# A nanobody at the active site of thioredoxin

A tryptophan sits just ahead of the catalytic cysteines of thioredoxin, a small redox protein, and its broad indole ring was the landmark of the site studied here. Structures and effects on binding were all computed rather than measured, so any of them may be mistaken.

Target sequence: MVLAITDQTFEEEVLKSTQPVLVDLWAPWCGPCRMVGPIIESLSEKNKGKFKFCKLNVDENQRIASSYNIMSIPTLMFFKDSKVVDMVVGAVPEEALQQKIDSLLS

Starting nanobody: QVQLQESGGGLVQAGGSLRLSCAASGRNYRTEGMGWYRQAPGKERELVATITRSGRATYADSVRGRFTIARDNAKNTVYLQMNSLNPEDTAVYYCNAGVEGLSAPYVLLYWGQGTQVTVSS

Folding the sequences together gives this model.
């Protein structure tokens, strides 16, 4: 399950998470973003209990996108221990994202 | 490489209308989504309206029924028709656009410099 978060819930759901977190930064009008959505949903089921998955609509949540200098979408931010530890720009294959998830769990 | 230029702002009496325009200049890149945001003094920037390339529009509740977003894909231009303006609409209005990237599928986000809209009572 992918949790929809906002500027107001970001600290609690991402920075204070005890699990590593993937945050999908997206917008409804963004074609490539729609390609990523199903991939993130699939990964959330395959890594249930090990990794947390969130999505943030940047149209409605400008503060987080601005604070991380997001210049393109989709952008997938990987958080561990309250810090960004990796970023992926663009729609990429599920296998590539699973490899990054695996490396952060080891 | 893409620059967004807003126009059409200014001073208007309450109840009046303005039409904002924002043109993307540069290479013939395909714009995906386009939109308008605004920022009043002391407030955070907020969404006003977005429009997809196919013409599907989304509006903030505060402007629904009064503002209309439209786009001309051939000119890479987005418009905001603002009717029944009130003093709470006073803000700097910014346009933005997503522009299709060339490598992995993504869009680059561009912002204009902003145009001031002032609604007097």
């Amino acid at each position: 399950m992918v949790l929809a978060i906002t500027d107001q819930t970001f600290e609690e759901e991402v920075l204070k998470s005890t699990q590593p977190v993937l945050v999908d930064l997206w917008a409804p009008w963004c074609g490539p973003c729609r390609m990523v959505g199903p991939i993130i949903e699939s990964l959330s089921e395959k890594n249930k209990g090990k990794f947390k998955f969130c999505k943030l609509n940047v149209d409605e949540n400008q503060r987080i996108a601005s604070s991380y200098n997001i210049m393109s979408i989709p952008t997938l931010m990987f958080f561990k221990d309250s810090k960004v530890v990796d970023m992926v720009v663009g729609a990429v294959p599920e296998e590539a994202l699973q490899q990054k998830i695996d490396s952060l769990l080891s | 490489q893409v620059q967004l230029q807003e126009s059409g702002g200014g001073l208007v009496q309450a109840g009046g209308s303005l039409r904002l325009s924002c043109a993307a200049s540069g290479r013939n890149y395909r714009t995906e989504g386009m939109g308008w945001y605004r920022q009043a003094p002391g407030k955070e920037r907020e969404l006003v309206a977005t429009i997809t390339r196919s013409g599907r529009a989304t509006y903030a509740d505060s402007v629904r029924g009064r503002f209309t977003i439209a786009r001309d894909n051939a000119k890479n231009t987005v418009y905001l028709q603002m009717n029944s303006l009130n003093p709470e609409d006073t803000a700097v209005y910014y346009c933005n656009a997503g522009v299709e990237g060339l490598s992995a599928p993504y869009v680059l986000l561009y912002w204009g410099q902003g145009t001031q809209v002032t609604v007097s009572s």

Numbering runs sequentially along each chain and follows no antibody scheme.

In the starting model, the binder's E32 (CDR1) and T52 (CDR2) lay against that tryptophan, target W29. CDR3 ran along the neighboring loops, where binder P105, V107 and L109 formed backbone hydrogen bonds with target A91, I73 and M71, respectively. From the framework, Y37 hydrogen-bonded to target D59 and R45 to target Q62, which W111 also touched.

Each candidate was compared with the reference, the best design up to that point.

## T52L

The CDR2 edit T52L was predicted to bind worse. Threonine had rested against target W29, but leucine could not be placed reliably, so its contacts were unknown. A greasy side chain can suit an indole, although this longer one may have lacked room. The starting design remained the reference.

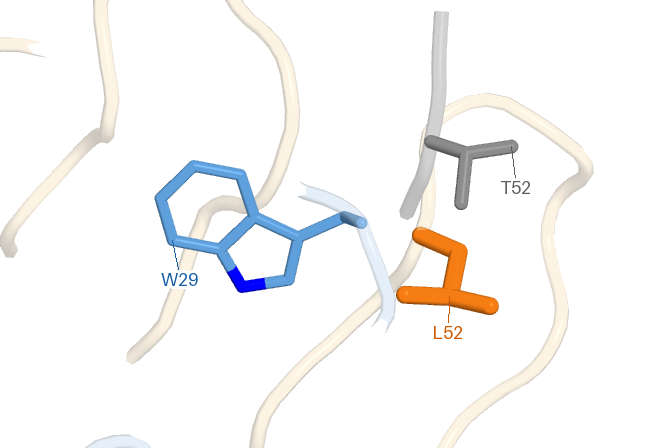
T52L beside target W29, with the old side chain in gray, the new one in orange and target residues in blue. Throughout, dashed lines are the polar contacts of just the one model drawn; the discussion ignores those that don't recur across predictions.

## L109H

With L109H in CDR3, predicted affinity fell sharply. Leucine had nestled among target W29, M71 and I73, a nonpolar patch, and the histidine candidate gave no trustworthy binding geometry. A polar imidazole plausibly made a poor substitute there, since burying its nitrogens is costly without hydrogen-bond partners.

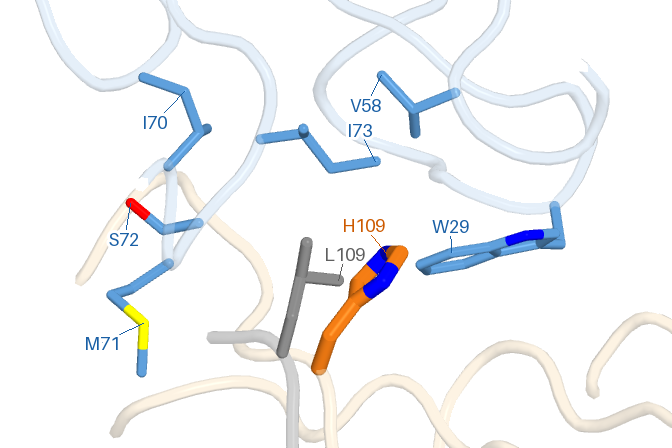
L109H with target W29, M71, I73 and their neighbors.

## V107E

V107E, also in CDR3, was predicted to be strongly deleterious. Valine had touched target W29, P32 and I73, whereas the position of glutamate remained uncertain. The likely difficulty was asking a longer, charged side chain to give up its water in a hydrophobic recess.

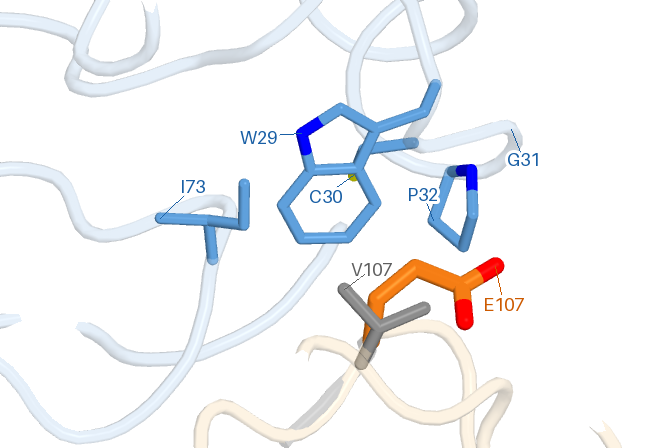
V107E amid target W29, C30, G31, P32 and I73.

## V107M

Predicted affinity was essentially unchanged by V107M. Methionine preserved the backbone hydrogen bond to target I73 and the contacts with W29 and P32, but reached C30 instead of resting against I73. Elsewhere, binder T52 lost touch with target W29. Gains and losses may have cancelled, and the reference kept valine.

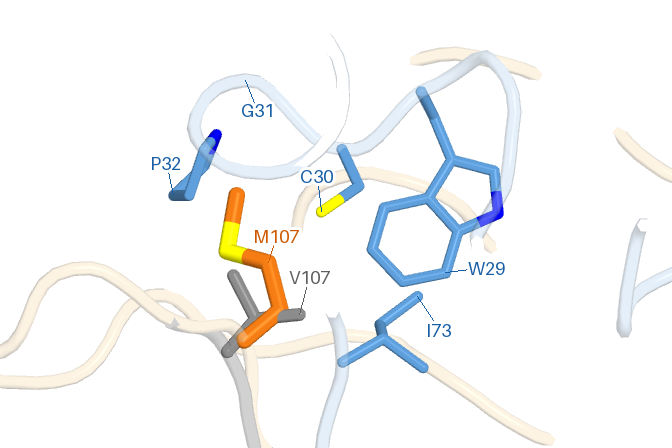
V107M near target W29, C30, P32 and I73.

## L108R

The CDR3 candidate L108R was predicted to bind better. Both leucine and arginine only grazed target M71 and S72, so the contacts did not explain the gain. One possibility was that a charged side chain suited this lightly engaged position better than a greasy one. L108R became the reference.

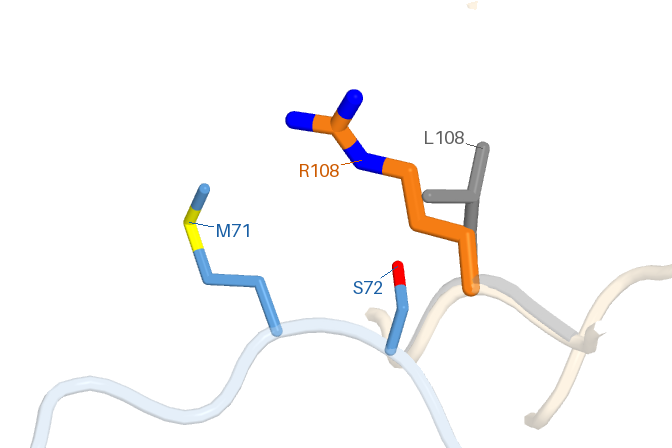
L108R alongside target M71 and S72.

## E100L

Predicted affinity rose with E100L. This CDR3 glutamate had made no persistent contact with the target, while leucine brushed target P32, which binder V107 ceased to touch. A hydrocarbon side chain is a natural neighbor for a proline ring, but the contact was faint, and removing the negative charge may have mattered too. The reference now carried L108R/E100L.

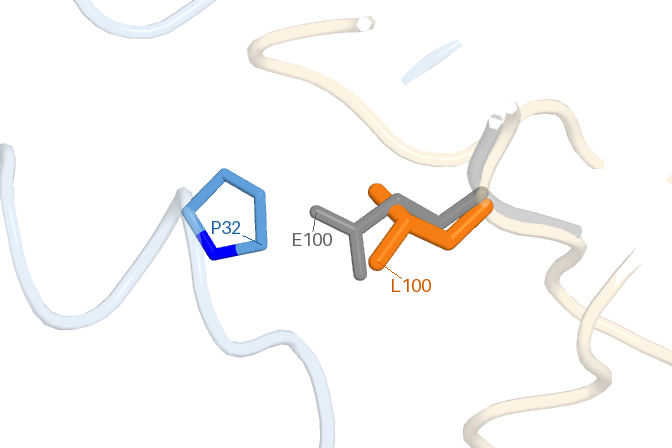
E100L next to target P32.

## V107L

V107L was predicted to bind much worse. In the updated reference, valine touched target W29, C30 and I73. Leucine retained the backbone hydrogen bond but exchanged the nonpolar contact with I73 for one with P32, and binder E32 parted from target W29. Leucine is longer and branches farther from the backbone, which suggested a problem of shape.

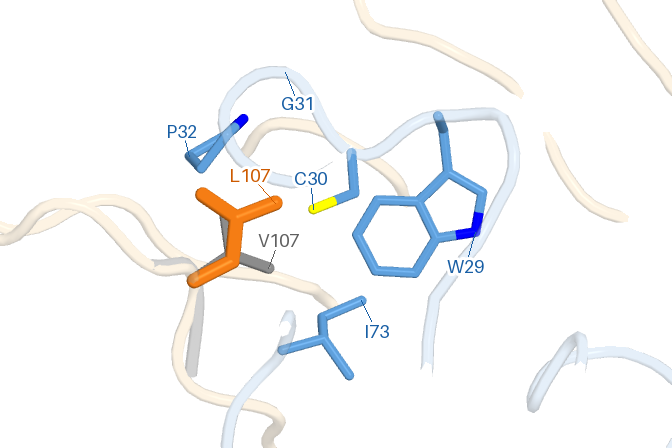
V107L with target W29, C30, P32 and I73 around it.

## V107F

A large drop in predicted affinity followed V107F. No dependable arrangement emerged for phenylalanine, so its contacts could not be compared with those of valine. The rigid ring was probably too bulky for the space bounded by target W29, C30 and I73.

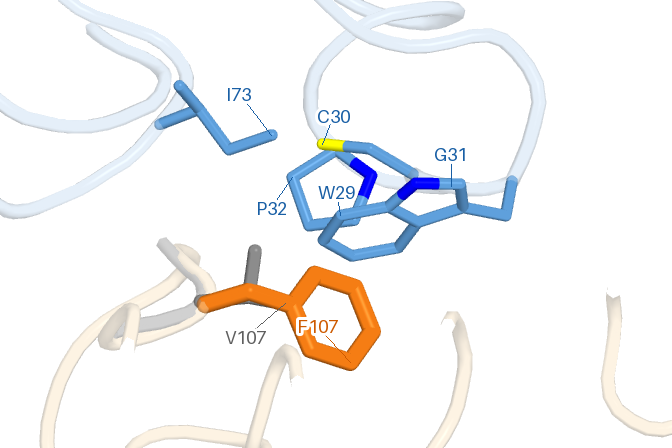
V107F and the target residues W29, C30, G31, P32 and I73.

## V107I

The edit V107I was predicted to be harmful. Isoleucine kept valine's contacts and backbone hydrogen bond and also reached target P32, while binder Y106 lost contact with target G90. It shares valine's branching at the beta carbon, which may explain why it cost less than leucine. Even so, the extra methyl group may have nudged the loop out of place.

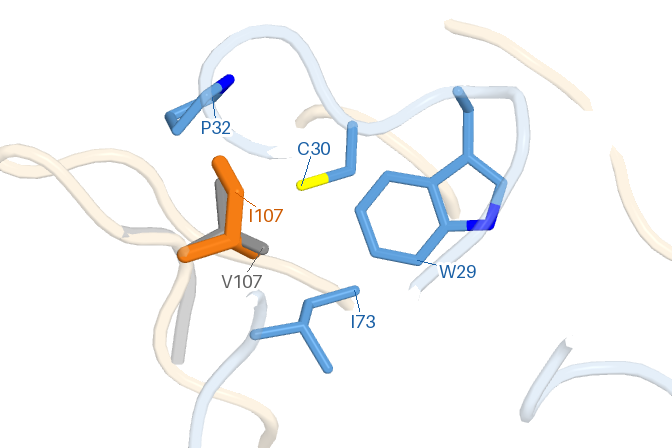
V107I among target W29, C30, P32 and I73.

## T50E

T50E in CDR2 was predicted to be very harmful. Threonine had only skimmed target D59. Glutamate gained a hydrogen bond to target W29, but pressed against D59, bringing negative charges together. Binder Y37 lost its close packing with D59, although binder L100 and V107 both settled against target P32. Charge repulsion probably outweighed the new interactions.

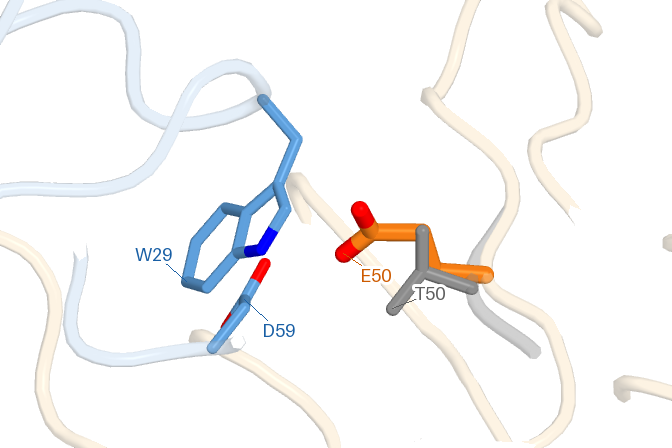
T50E with target W29 and D59.

## L109F

Predicted affinity fell with L109F. Phenylalanine maintained the backbone hydrogen bond to target M71 and the contacts with W29, M71 and I73, and extended to V58 and S72. Meanwhile, binder W111 came away from target Q62. The ring suited the nonpolar surroundings, but accommodating it may have disturbed the adjacent framework.

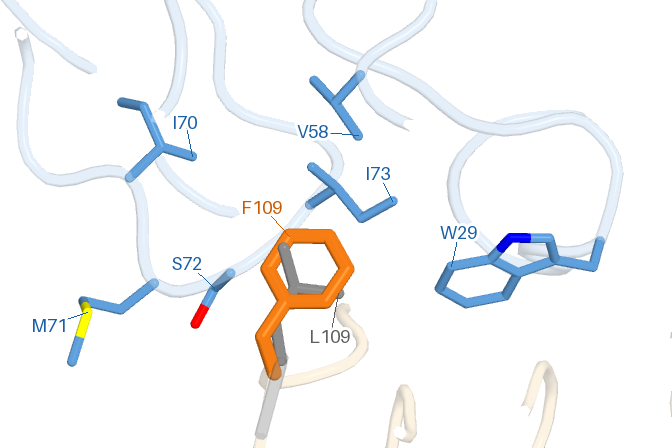
L109F near target W29, V58, M71, S72 and I73.

## L109T

The L109T candidate was predicted to bind worse. Threonine kept the backbone pairing with target M71 and added a hydrogen bond to that residue's backbone, while binder V107 regained target P32. However, leucine's snug contacts with target W29, M71 and I73 all disappeared. A polar bond apparently could not repay the loss of hydrophobic filling, so leucine stayed.

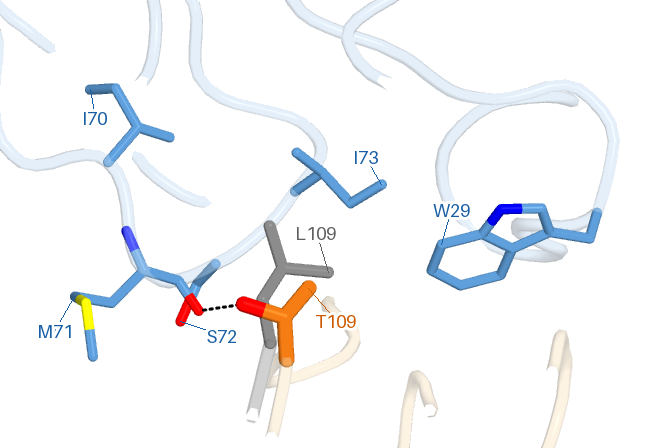
L109T facing target W29, I70, M71, S72 and I73.

## R108Y

R108Y was predicted to be deleterious. Arginine had made only glancing contact with target M71 and S72, whereas tyrosine lay against M71. Aromatic rings often pair well with methionine, so this contact did not account for the decline. Since arginine outperformed both leucine and tyrosine, its charge or affinity for water may have been what counted.

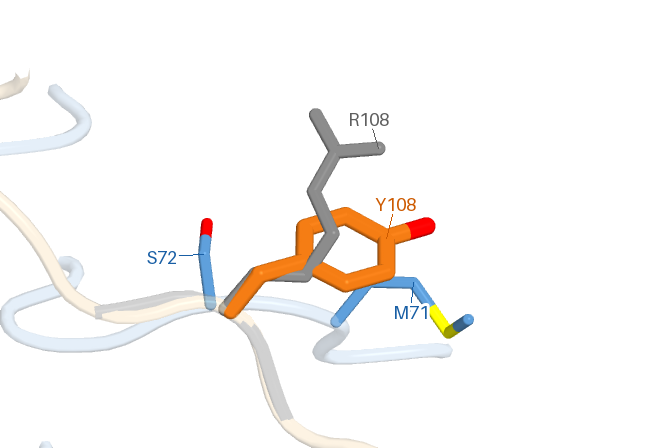
R108Y beside target M71 and S72.

## L100F

Replacing leucine through L100F lowered predicted affinity. Like leucine, phenylalanine only just reached target P32, leaving no clear explanation in the contacts. Together with the result for glutamate, this hinted that the position preferred a moderate aliphatic side chain to either an acid or a large ring.

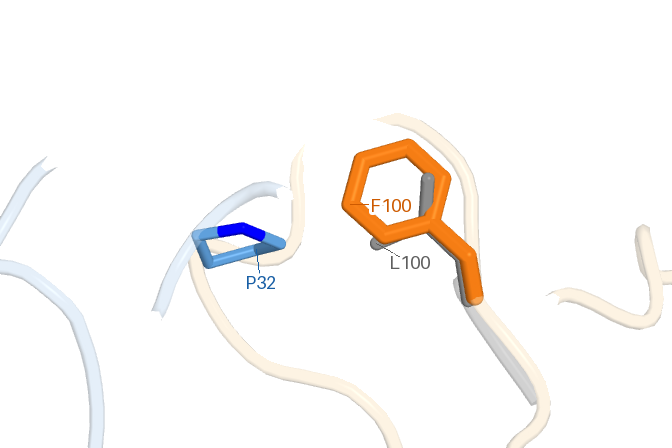
L100F close to target P32.

## G98S

The CDR3 edit G98S was predicted to bind far worse. Glycine had been in marginal contact with target W29, and serine met it directly. At the same time, binder E32 and T52 both lost W29, and binder Y37 no longer lay snugly against target D59. Glycine's lack of a side chain probably left room for the indole, so that even serine acted as a wedge.

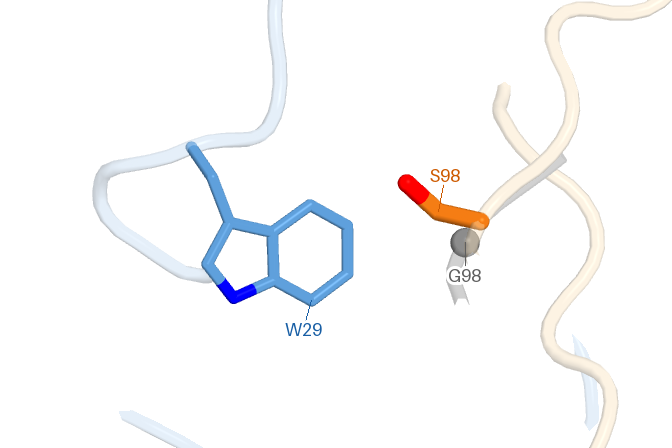
G98S adjacent to target W29.

## V107M with L108R/E100L

On the L108R/E100L reference, V107M brought a steep fall in predicted affinity. Methionine again touched target W29, C30 and P32 and kept only the backbone hydrogen bond with I73. Binder L100 gained firmer contact with target P32, while binder E32 lost target W29.

The same edit had been predicted to be neutral in the starting design. With L100 now also near target P32, there may have been less freedom to accommodate a long side chain, although no candidate separated the influence of L100 from that of R108.

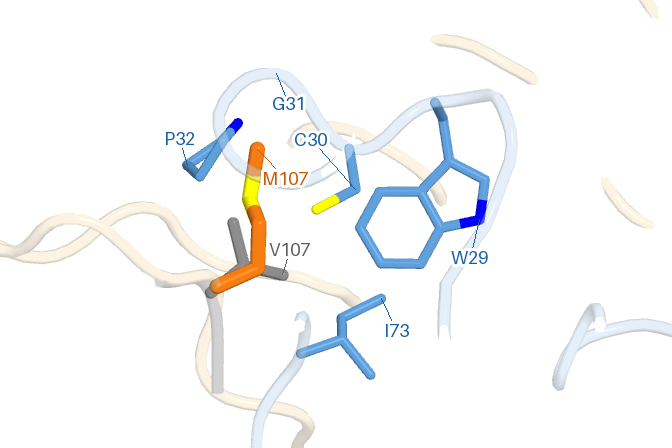
V107M in the L108R/E100L background, with target W29, C30, P32 and I73.

## P105N

P105N in CDR3 was predicted to be beneficial. Proline had touched target A91 and paired with its backbone. Asparagine kept both interactions, reached target G90 and added a hydrogen bond to the A91 backbone. Binder L100 also closed on target P32, while binder Y106 lost its contacts with target S72 and G90.

An exposed stretch of backbone offers good partners for a side-chain amide, which plausibly explained the gain, though release from proline's rigidity may have contributed. The edit was carried forward.

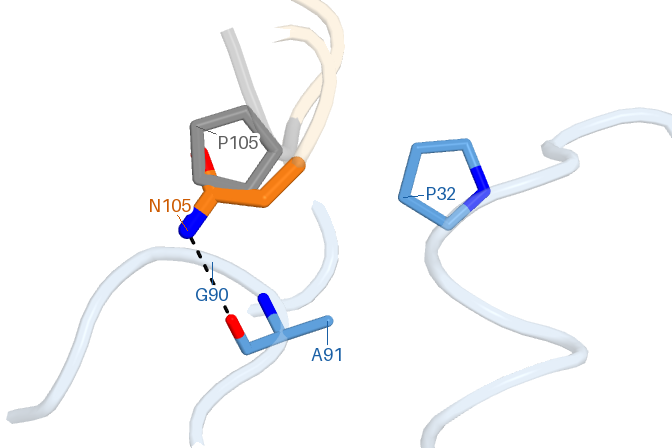
P105N with target P32, G90 and A91.

## The final design

The best design combined E100L/P105N/L108R, all in CDR3. It was predicted to bind far better than the starting nanobody, and its interface was modelled with confidence.

Final sequence: QVQLQESGGGLVQAGGSLRLSCAASGRNYRTEGMGWYRQAPGKERELVATITRSGRATYADSVRGRFTIARDNAKNTVYLQMNSLNPEDTAVYYCNAGVLGLSANYVRLYWGQGTQVTVSS

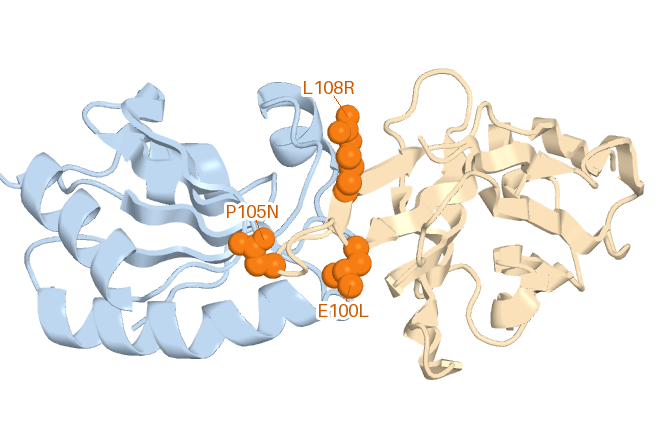
The whole final complex, with thioredoxin in pale blue, the nanobody in pale orange and the side chains that differ from the start as orange spheres.

## What this target wants from a binder

The predictions favored a CDR3 that hydrogen-bonded along the backbone of target M71, I73 and A91 while fitting closely around target W29. Binder position 107 called for a small, beta-branched hydrophobic side chain, and position 109 for a medium aliphatic one. No replacement improved on valine and leucine, respectively. Glycine at binder position 98 and threonine at 52 were preferred to the larger residues tried, probably because they left space for the indole.

Around that core, the models favored leucine at binder position 100 beside target P32, asparagine at 105 against the target A91 backbone, and arginine at the lightly engaged position 108. Framework residues Y37, R45, L47 and W111 completed the modelled interface at target D59 and Q62, but their importance was not tested by edits.

The predictions argued against polar or charged side chains at binder positions 107 and 109, extra bulk around target W29, and an acid beside target D59. They also counselled against judging an edit by its new contacts alone, because a local gain often came with a loss elsewhere in the interface.